Mutating a minibinder against a Desulfovibrio Mor family protein

The target is a Mor transcription activator family protein from Desulfovibrio.

Target sequence: MYVSAAELNQVLGDFSARALLDKYGGARVYVPERPYTGHELEKLLGMHALAALCGEYGGMKIDLPRDAPVQVKKKNIIALLQQGESLCKIAMTLGVTRRYVQVVKASMRPQKTRQLKLF

Starting binder sequence: NKVEEYLKKGLEYANKAERIYKKDGKNAKEAMRYLKEALNYFRKGRNLAKERGDEKNLKKYEEAMKRFRRLMRKVSKRIDELEEEEKKQ

Folding the sequences together gives this model.
Amino acid sequence: MYVSAAELNQVLGDFSARALLDKYGGARVYVPERPYTGHELEKLLGMHALAALCGEYGGMKIDLPRDAPVQVKKKNIIALLQQGESLCKIAMTLGVTRRYVQVVKASMRPQKTRQLKLF
Amino acid sequence: NKVEEYLKKGLEYANKAERIYKKDGKNAKEAMRYLKEALNYFRKGRNLAKERGDEKNLKKYEEAMKRFRRLMRKVSKRIDELEEEEKKQ
């Protein structure tokens, strides 16, 4: 069953939905019928967010989106990086992890030192 | 009043989804689309009822959401079954 990013934001809140999509975006995930300590999703999201996920989708396989709201934030991250903003400030300003900002920065860096061949 | 409006809209979509699914289980994907719309309205109304301390409507939302989450689980399993049948062809 497909679940949109907007639906995840309403169920989990923006922070937990981002964490889930950052790790499992585009994947099919089984949601346990009841939350429990030690589950991979508990370790990722915390018990409160896992309980919310189980309440909505417990016992179902859900297909997670390819990070559509994060694509908008990725565009904004790129713009701020090009302006010379620090990783820490970008993370705080946009409500994303510093690690995610680093991943975005790495994905754009080769453009400066390696020419893209159009052939 | 938005609390009651969202409940009405949610029930409208949820009842439509239930009718579609009961008519023919092959329509499970269409039924799921309406169920998701319904649950989106229920979440909005529940959150608003919580914000306003509207305990009566909050209870109505929790009951509706419990019922239609059970239906969503059934419809989801039916979708999985239909997809598996298509693979065997």

All the structures and binding effects here are predicted by computer, and none has been measured.

1. The starting binder is our first reference. Its Arg43 forms salt bridges with the target's Glu7 and Glu56, and its Arg73 rests on target Met60. Is R43L/R73T an upgrade for binding? Prediction: No, it's a sideways move, and the reference stays. Leu43 lies against target Gln10 and Val11, while Thr73 still touches Met60. The binder's Leu39 now reaches Glu7 and its Arg46 pairs with Glu56, which may offset the lost salt bridges.

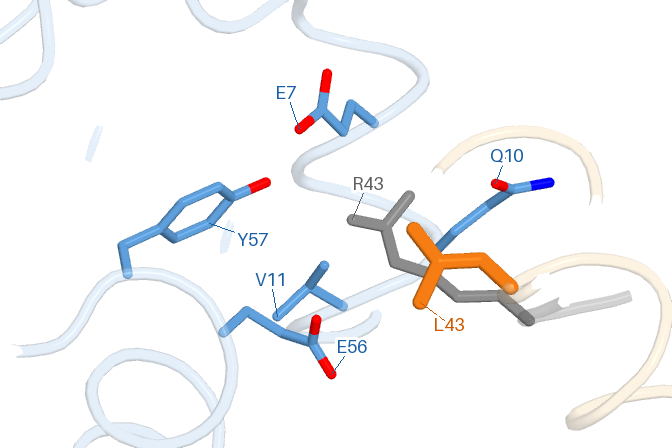
R43L beside target Glu7, Gln10, Val11 and Glu56, with the old side chain gray, the new one orange and target residues blue. These views use one predicted model apiece and draw its polar contacts as dashes; some don't hold up in repeat predictions, and the text doesn't count them.

2. Binder Lys36 touches target Met1, hydrogen-bonds to the Tyr2 backbone and pairs with Glu7. Binder Met72 contacts target Met1 and Met60. Is binding preserved, improved or reduced following K36N/M72N? Prediction: Reduced. The variant has no reliable placement on the target. Short, neutral and polar, asparagine probably replaces neither lysine's charged tip nor methionine's greasy surface.

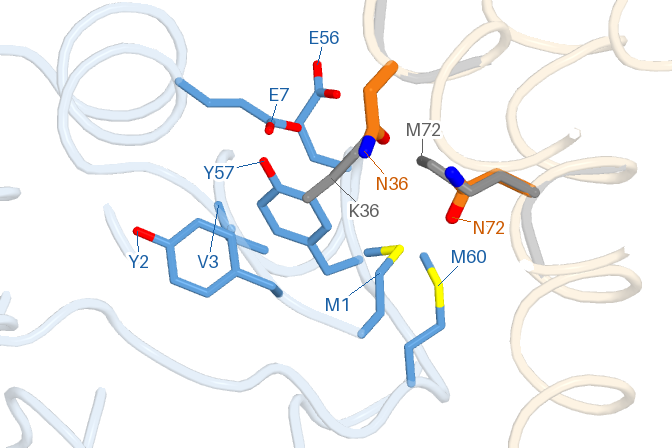
K36N/M72N overlaid on the reference pose, near target Met1, Tyr2, Glu7 and Met60.

3. Asn40, on the binder's second helix, only grazes target Gln10, while Met72, on its third, meets target Met1 and Met60. Should N40F/M72L go into the affinity-maturation round? Prediction: Yes; it seems to boost binding, and this becomes the reference. Phe40 makes a backbone hydrogen bond to Gln10, which binder Arg43 now also touches and hydrogen-bonds. Leu72 keeps only Met1, and binder Ser76 loses Met60. A firmer hold around Gln10 may explain the gain, though neither mutation is tested alone.

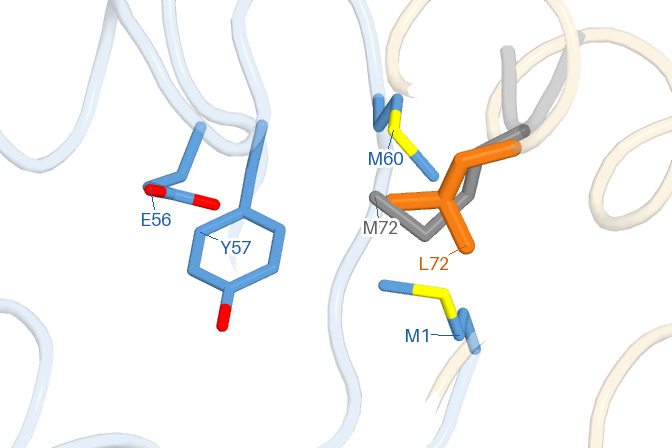
M72L with target Met1, Glu56, Tyr57 and Met60.

4. Binder Phe40 bonds to target Gln10, and binder Arg43 engages Glu7, Gln10, Val11 and Glu56. The binder's Arg69 touches target Gly55 and pairs with Glu56. True or false: F40S/R43Y/R69Y would favor binding. Prediction: False; it would strongly disfavor binding. No convincing complex emerges. Tyrosine lacks arginine's positive charge, so removing both arginines likely leaves the target's acidic patch short of partners.

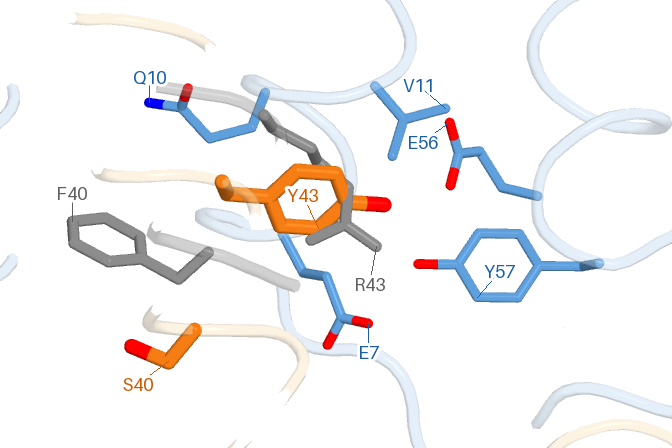
R43Y and F40S with target Glu7, Gln10, Val11 and Glu56.

5. The binder's Leu39 and Asn47 make no lasting target contact, and its Ser76 touches target Met1. Is L39M/N47A/S76Y an upgrade over the reference? Prediction: Yes, it's an upgrade, and all three mutations carry forward. Tyr76 lies against target Met1 and Met60 and hydrogen-bonds to the Lys61 backbone. Met39 brushes target Glu56, and Ala47 stays clear. Binder Phe40 gains packing against target Ala6 and Gln10, while binder Arg69 loses its packing and binder Asp80 its salt bridge to target Arg28. A ring covering the methionines is a plausible benefit, but the mutations' effects cannot be separated.

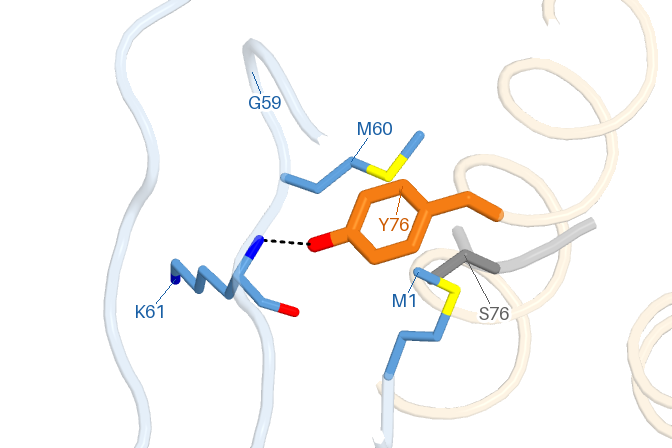
S76Y with target Met1, Gly59, Met60 and Lys61.

6. Binder Met32 leans on target Met1, and binder Tyr76 spans Met1, Met60 and the Lys61 backbone. Does M32F/Y76D preserve, improve or reduce binding? Prediction: Binding is reduced. Both new residues touch Met1, but position 76 lets go of Met60 and Lys61. Elsewhere the binder gains contacts with target Glu7 and Glu56 and loses others with Ala6, Gly55 and Met60. A small, charged aspartate probably suits the methionine patch poorly.

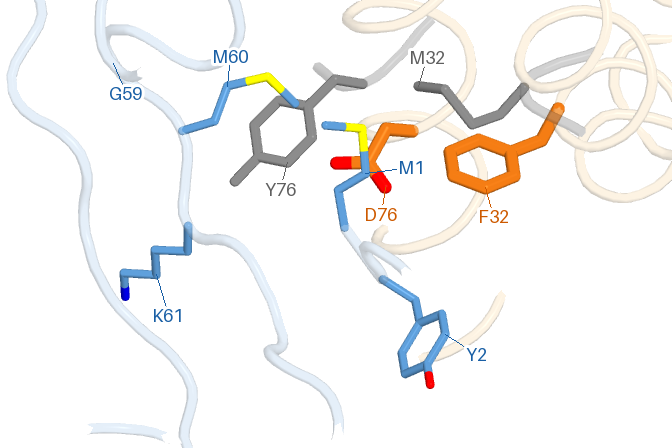
M32F/Y76D with target Met1, Tyr2, Met60 and Lys61.

7. The binder's Arg69 pairs with target Glu56, while its Glu83 scarcely reaches target Arg28. Does R69K/E83Q belong in the affinity-maturation round? Prediction: Optional; binding seems unaffected, and the reference stands. Lys69 keeps the salt bridge, and Gln83 has no regular partner. Either positive side chain appears to serve at position 69.

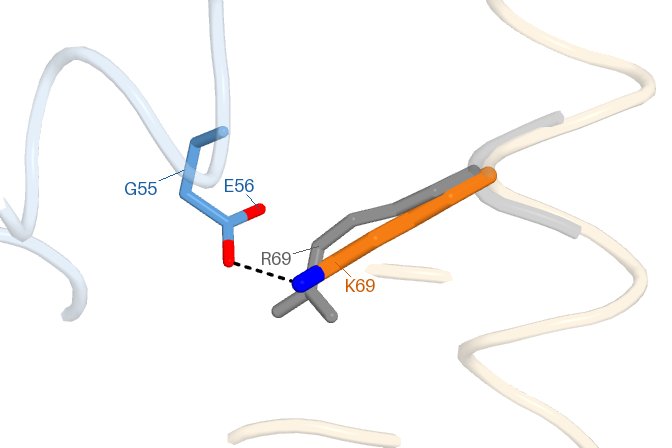
R69K with target Gly55 and Glu56.

8. Binder Arg69 balances the charge of target Glu56, and binder Tyr76 covers the two target methionines while bonding to Lys61. True or false: relative to the reference, R69N/Y76E would favor binding. Prediction: False; it would disfavor binding by a wide margin. The variant cannot be placed with confidence. It likely suffers from both removing a positive charge beside a glutamate and putting an acid on a hydrophobic patch.

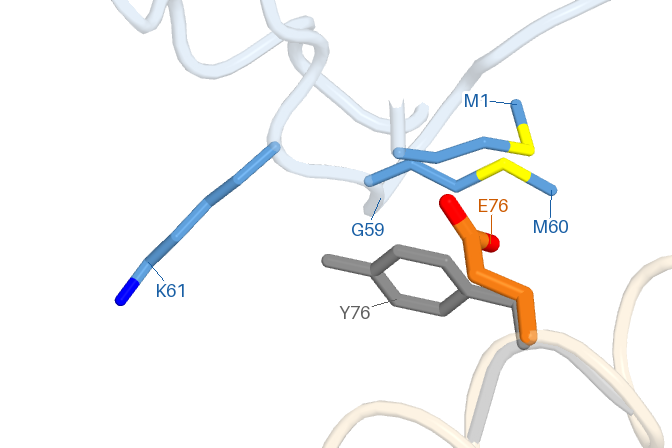
Y76E overlaid on the reference pose, near target Met1, Met60 and Lys61.

9. Binder Met32 touches target Met1. Binder Arg73 lies along target Met60 and hydrogen-bonds to the Gly55 backbone. Is M32E/R73M an upgrade? Prediction: No, it's a large downgrade. The modelled complex is too uncertain to read contacts from. Methionine cannot donate arginine's hydrogen bond, and glutamate brings charge to a nonpolar contact, so either could contribute.

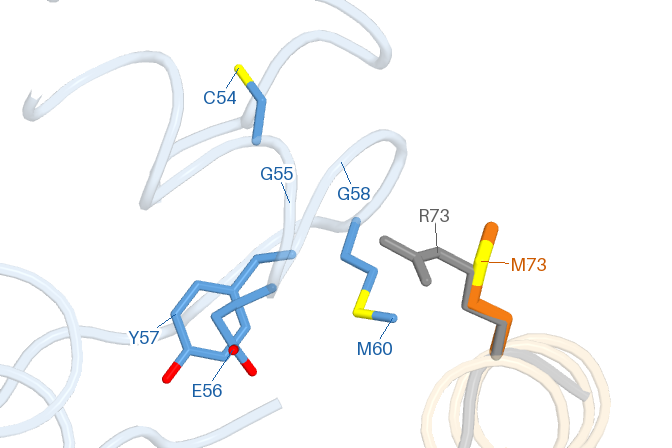
R73M overlaid on the reference pose, near target Gly55, Glu56 and Met60.

10. The binder's Met39 skims target Glu56, while its Arg73 holds target Gly55 and Met60. Is binding preserved, improved or reduced following M39L/R73Y? Prediction: Sharply reduced. No dependable binding arrangement appears. Earlier references tolerate Leu39, so suspicion falls on Tyr73, whose rigid ring may not fit where a flexible arginine does.

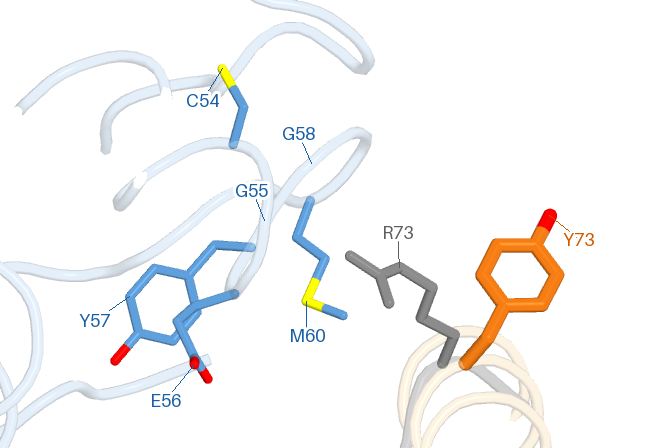
R73Y overlaid on the reference pose, near target Gly55, Gly58 and Met60.

11. Binder Lys36 links to the target's Tyr2 backbone and Glu7. Binder Leu72 and Tyr76 share target Met60, with Tyr76 also reaching Met1 and Lys61. Should K36R/L72F/Y76F go forward for affinity maturation? Prediction: No; it seems to undermine binding badly. These swaps look conservative, yet the binder finds no clear seat. Phe76 lacks tyrosine's hydrogen-bonding hydroxyl, and the larger residues at 36 and 72 may crowd the interface.

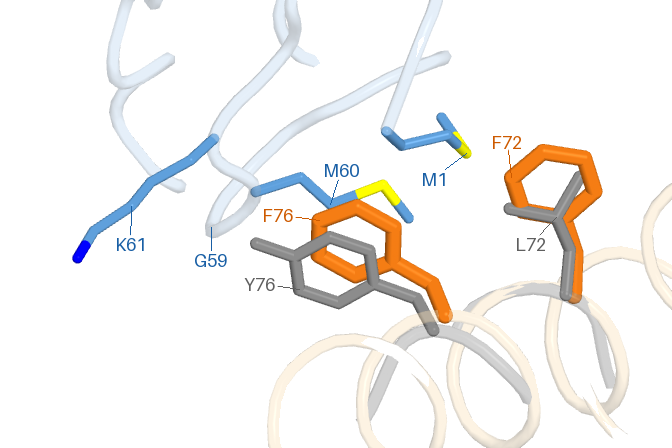
L72F and Y76F overlaid on the reference pose, near target Met1, Met60 and Lys61.

12. The binder's Met39 and Lys44 make only glancing contact with target Glu56 and Gln10, respectively. True or false: M39T/K44A would favor binding. Prediction: False; it would heavily disfavor binding. Thr39 has no stable partner, and Ala44 meets target Val103, outside the usual site. The small contacts at stake don't explain so large a drop, although threonine's poor fit in helices might contribute.

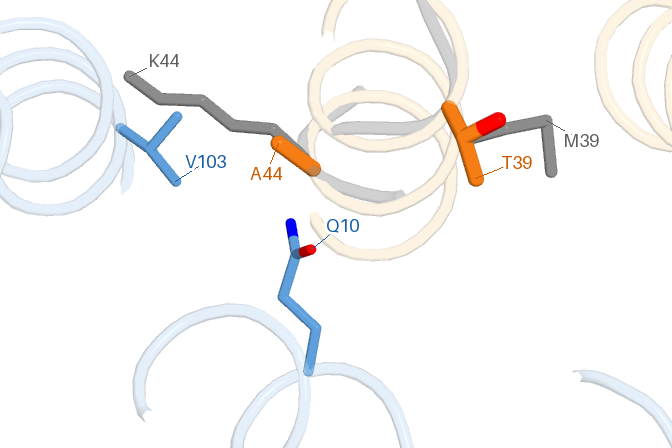
M39T/K44A with target Gln10 and Val103, the reference binder overlaid on the variant's pose.

13. Binder Lys36 bonds to target Tyr2 and Glu7, and binder Leu72 presses on target Met60. Is K36N/L72I an upgrade over the reference? Prediction: No, it's a steep downgrade. The binder docks differently, with Asn36 against target Pro35 and Ala51, and Ile72 against Gly55. Both variants containing K36N fare poorly, suggesting that the lysine helps position the binder, but both also alter residue 72.

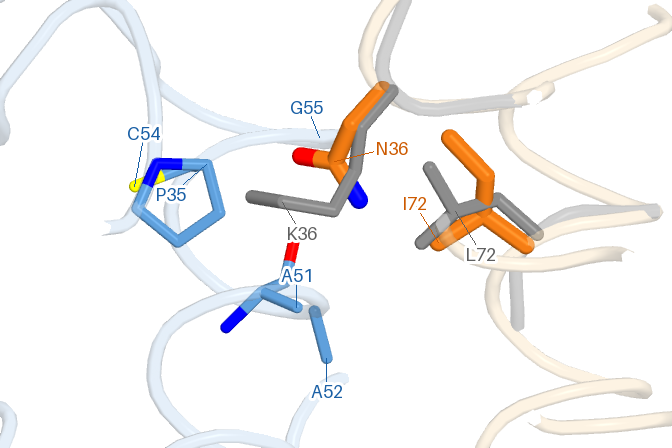
K36N/L72I with target Pro35, Ala51 and Gly55, the reference binder overlaid on the variant's pose.

14. Binder Met39 sits just within reach of target Glu56, and binder Leu72 contacts target Met60. Does M39R/L72S leave binding preserved, improved or reduced? Prediction: Greatly reduced. The binder's position becomes uncertain. Serine probably gives up leucine's hydrophobic packing, and Arg39, despite the target's nearby acids, may crowd a binder face already rich in positive charge.

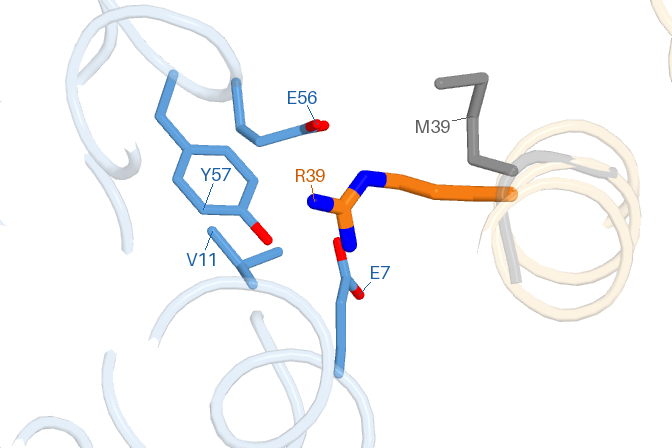
M39R overlaid on the reference pose, near target Glu7, Val11, Glu56 and Tyr57.

15. Neither Tyr13, on the binder's first helix, nor Asp80, on its third, consistently touches the target. Should Y13L/D80E go into the affinity-maturation round? Prediction: Yes; it seems to boost binding, and the variant becomes the reference. Leu13 and Glu80 make no lasting contact either, so the interface doesn't explain the gain. Both favor helices more than the residues they replace, which might steady the fold.

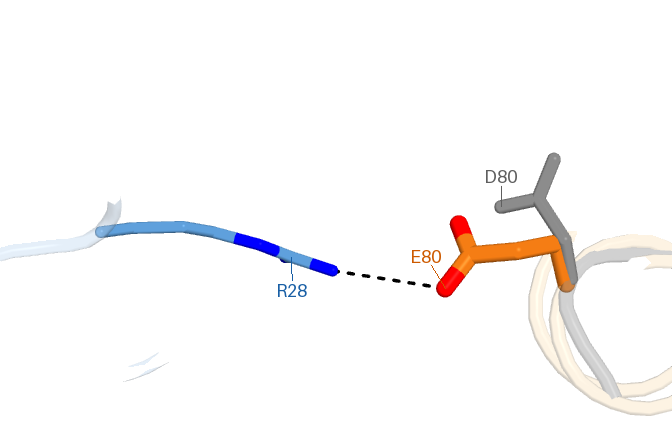
D80E with target Arg28, the reference binder overlaid on the variant's pose.

16. The binder's Lys2, Ala64 and Lys77 all lack regular target partners. True or false: K2L/A64E/K77H would favor binding. Prediction: False; binding would be about the same, so the reference is kept. His77 just brushes target Gly59, and the other two remain unengaged. These positions probably lie too far from the main contacts to matter much.

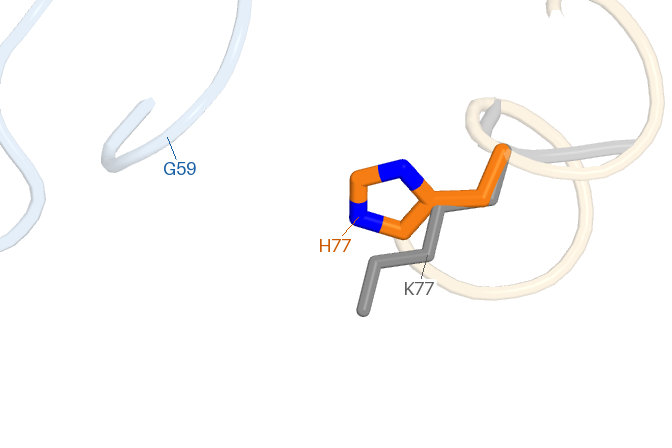
K77H with target Gly59.

17. Binder Met32 and Tyr76 share target Met1, and Tyr76 also holds Met60 and Lys61. Binder Arg43 bridges target Glu7 and Glu56 while lying across Gln10 and Val11. Is M32E/R43Q/Y76H an upgrade? Prediction: No, it's a major downgrade. No trustworthy complex forms. Adding an acid and removing an arginine likely weakens attraction to the glutamates, while histidine offers the methionines a smaller, more polar ring.

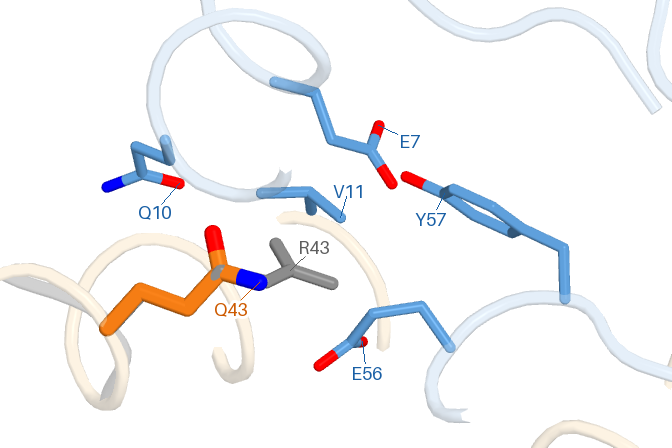
R43Q overlaid on the reference pose, near target Glu7, Gln10, Val11 and Glu56.

18. The binder's Lys36 engages target Met1, Tyr2 and Glu7, its Arg73 meets target Gly55 and Met60, and its Glu80 has no steady partner. Is binding preserved, improved or reduced following K36M/R73Y/E80K? Prediction: Severely reduced. The variant has no well-defined place on the target. Met36 cannot make lysine's polar bonds, and Tyr73 may again fit poorly. Lys80 is presumably too remote to replace the lost charges.

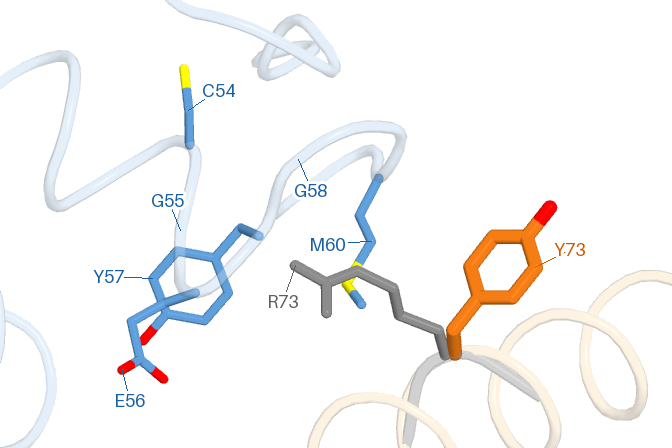
R73Y overlaid on the reference pose, beside target Cys54, Gly55, Glu56 and Met60.

The best design overall is variant 15, which carries Y13L/L39M/N40F/N47A/M72L/S76Y/D80E. It is predicted to bind far better than the start, with a confidently modelled interface.

Final binder sequence: NKVEEYLKKGLELANKAERIYKKDGKNAKEAMRYLKEAMFYFRKGRALAKERGDEKNLKKYEEAMKRFRRLLRKVYKRIEELEEEEKKQ

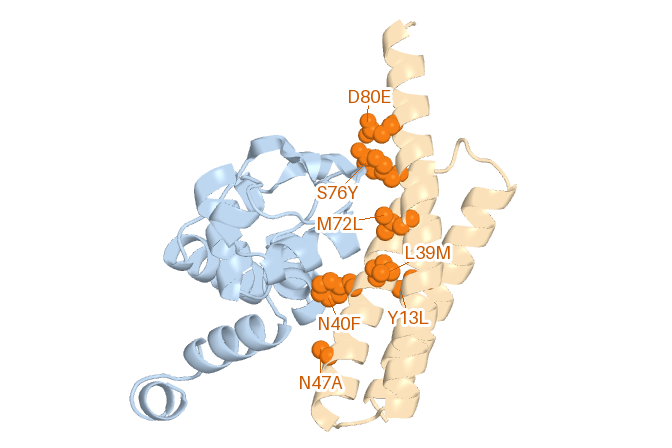
The whole final complex, with the target pale blue, the binder pale orange and side chains that differ from the start as orange spheres.

What does this target want? The predictions favor a binder whose second and third helices bring positive charge to target Glu7 and Glu56. That means lysine at binder position 36, where it also bonds to the target's Tyr2 backbone, arginine at 43, and arginine or lysine at 69. Leu43 with Thr73 is tolerated in the starting design, perhaps because neighbors compensate.

They also favor hydrophobic cover for target Met1 and Met60, supplied by the binder's Met32, Leu72 and Tyr76. Three binder residues combine packing with hydrogen bonding: Tyr76 bonds to target Lys61, Arg73 lies on Met60 and bonds to Gly55, and Phe40 covers Ala6 and Gln10 with a backbone bond to the latter.

The predictions argue against acids at binder positions 32 and 76, small polar residues at 72, tyrosine at 73, replacing Lys36, and removing the charges at 43 and 69 together. Since every variant combines mutations, each of these preferences remains an inference.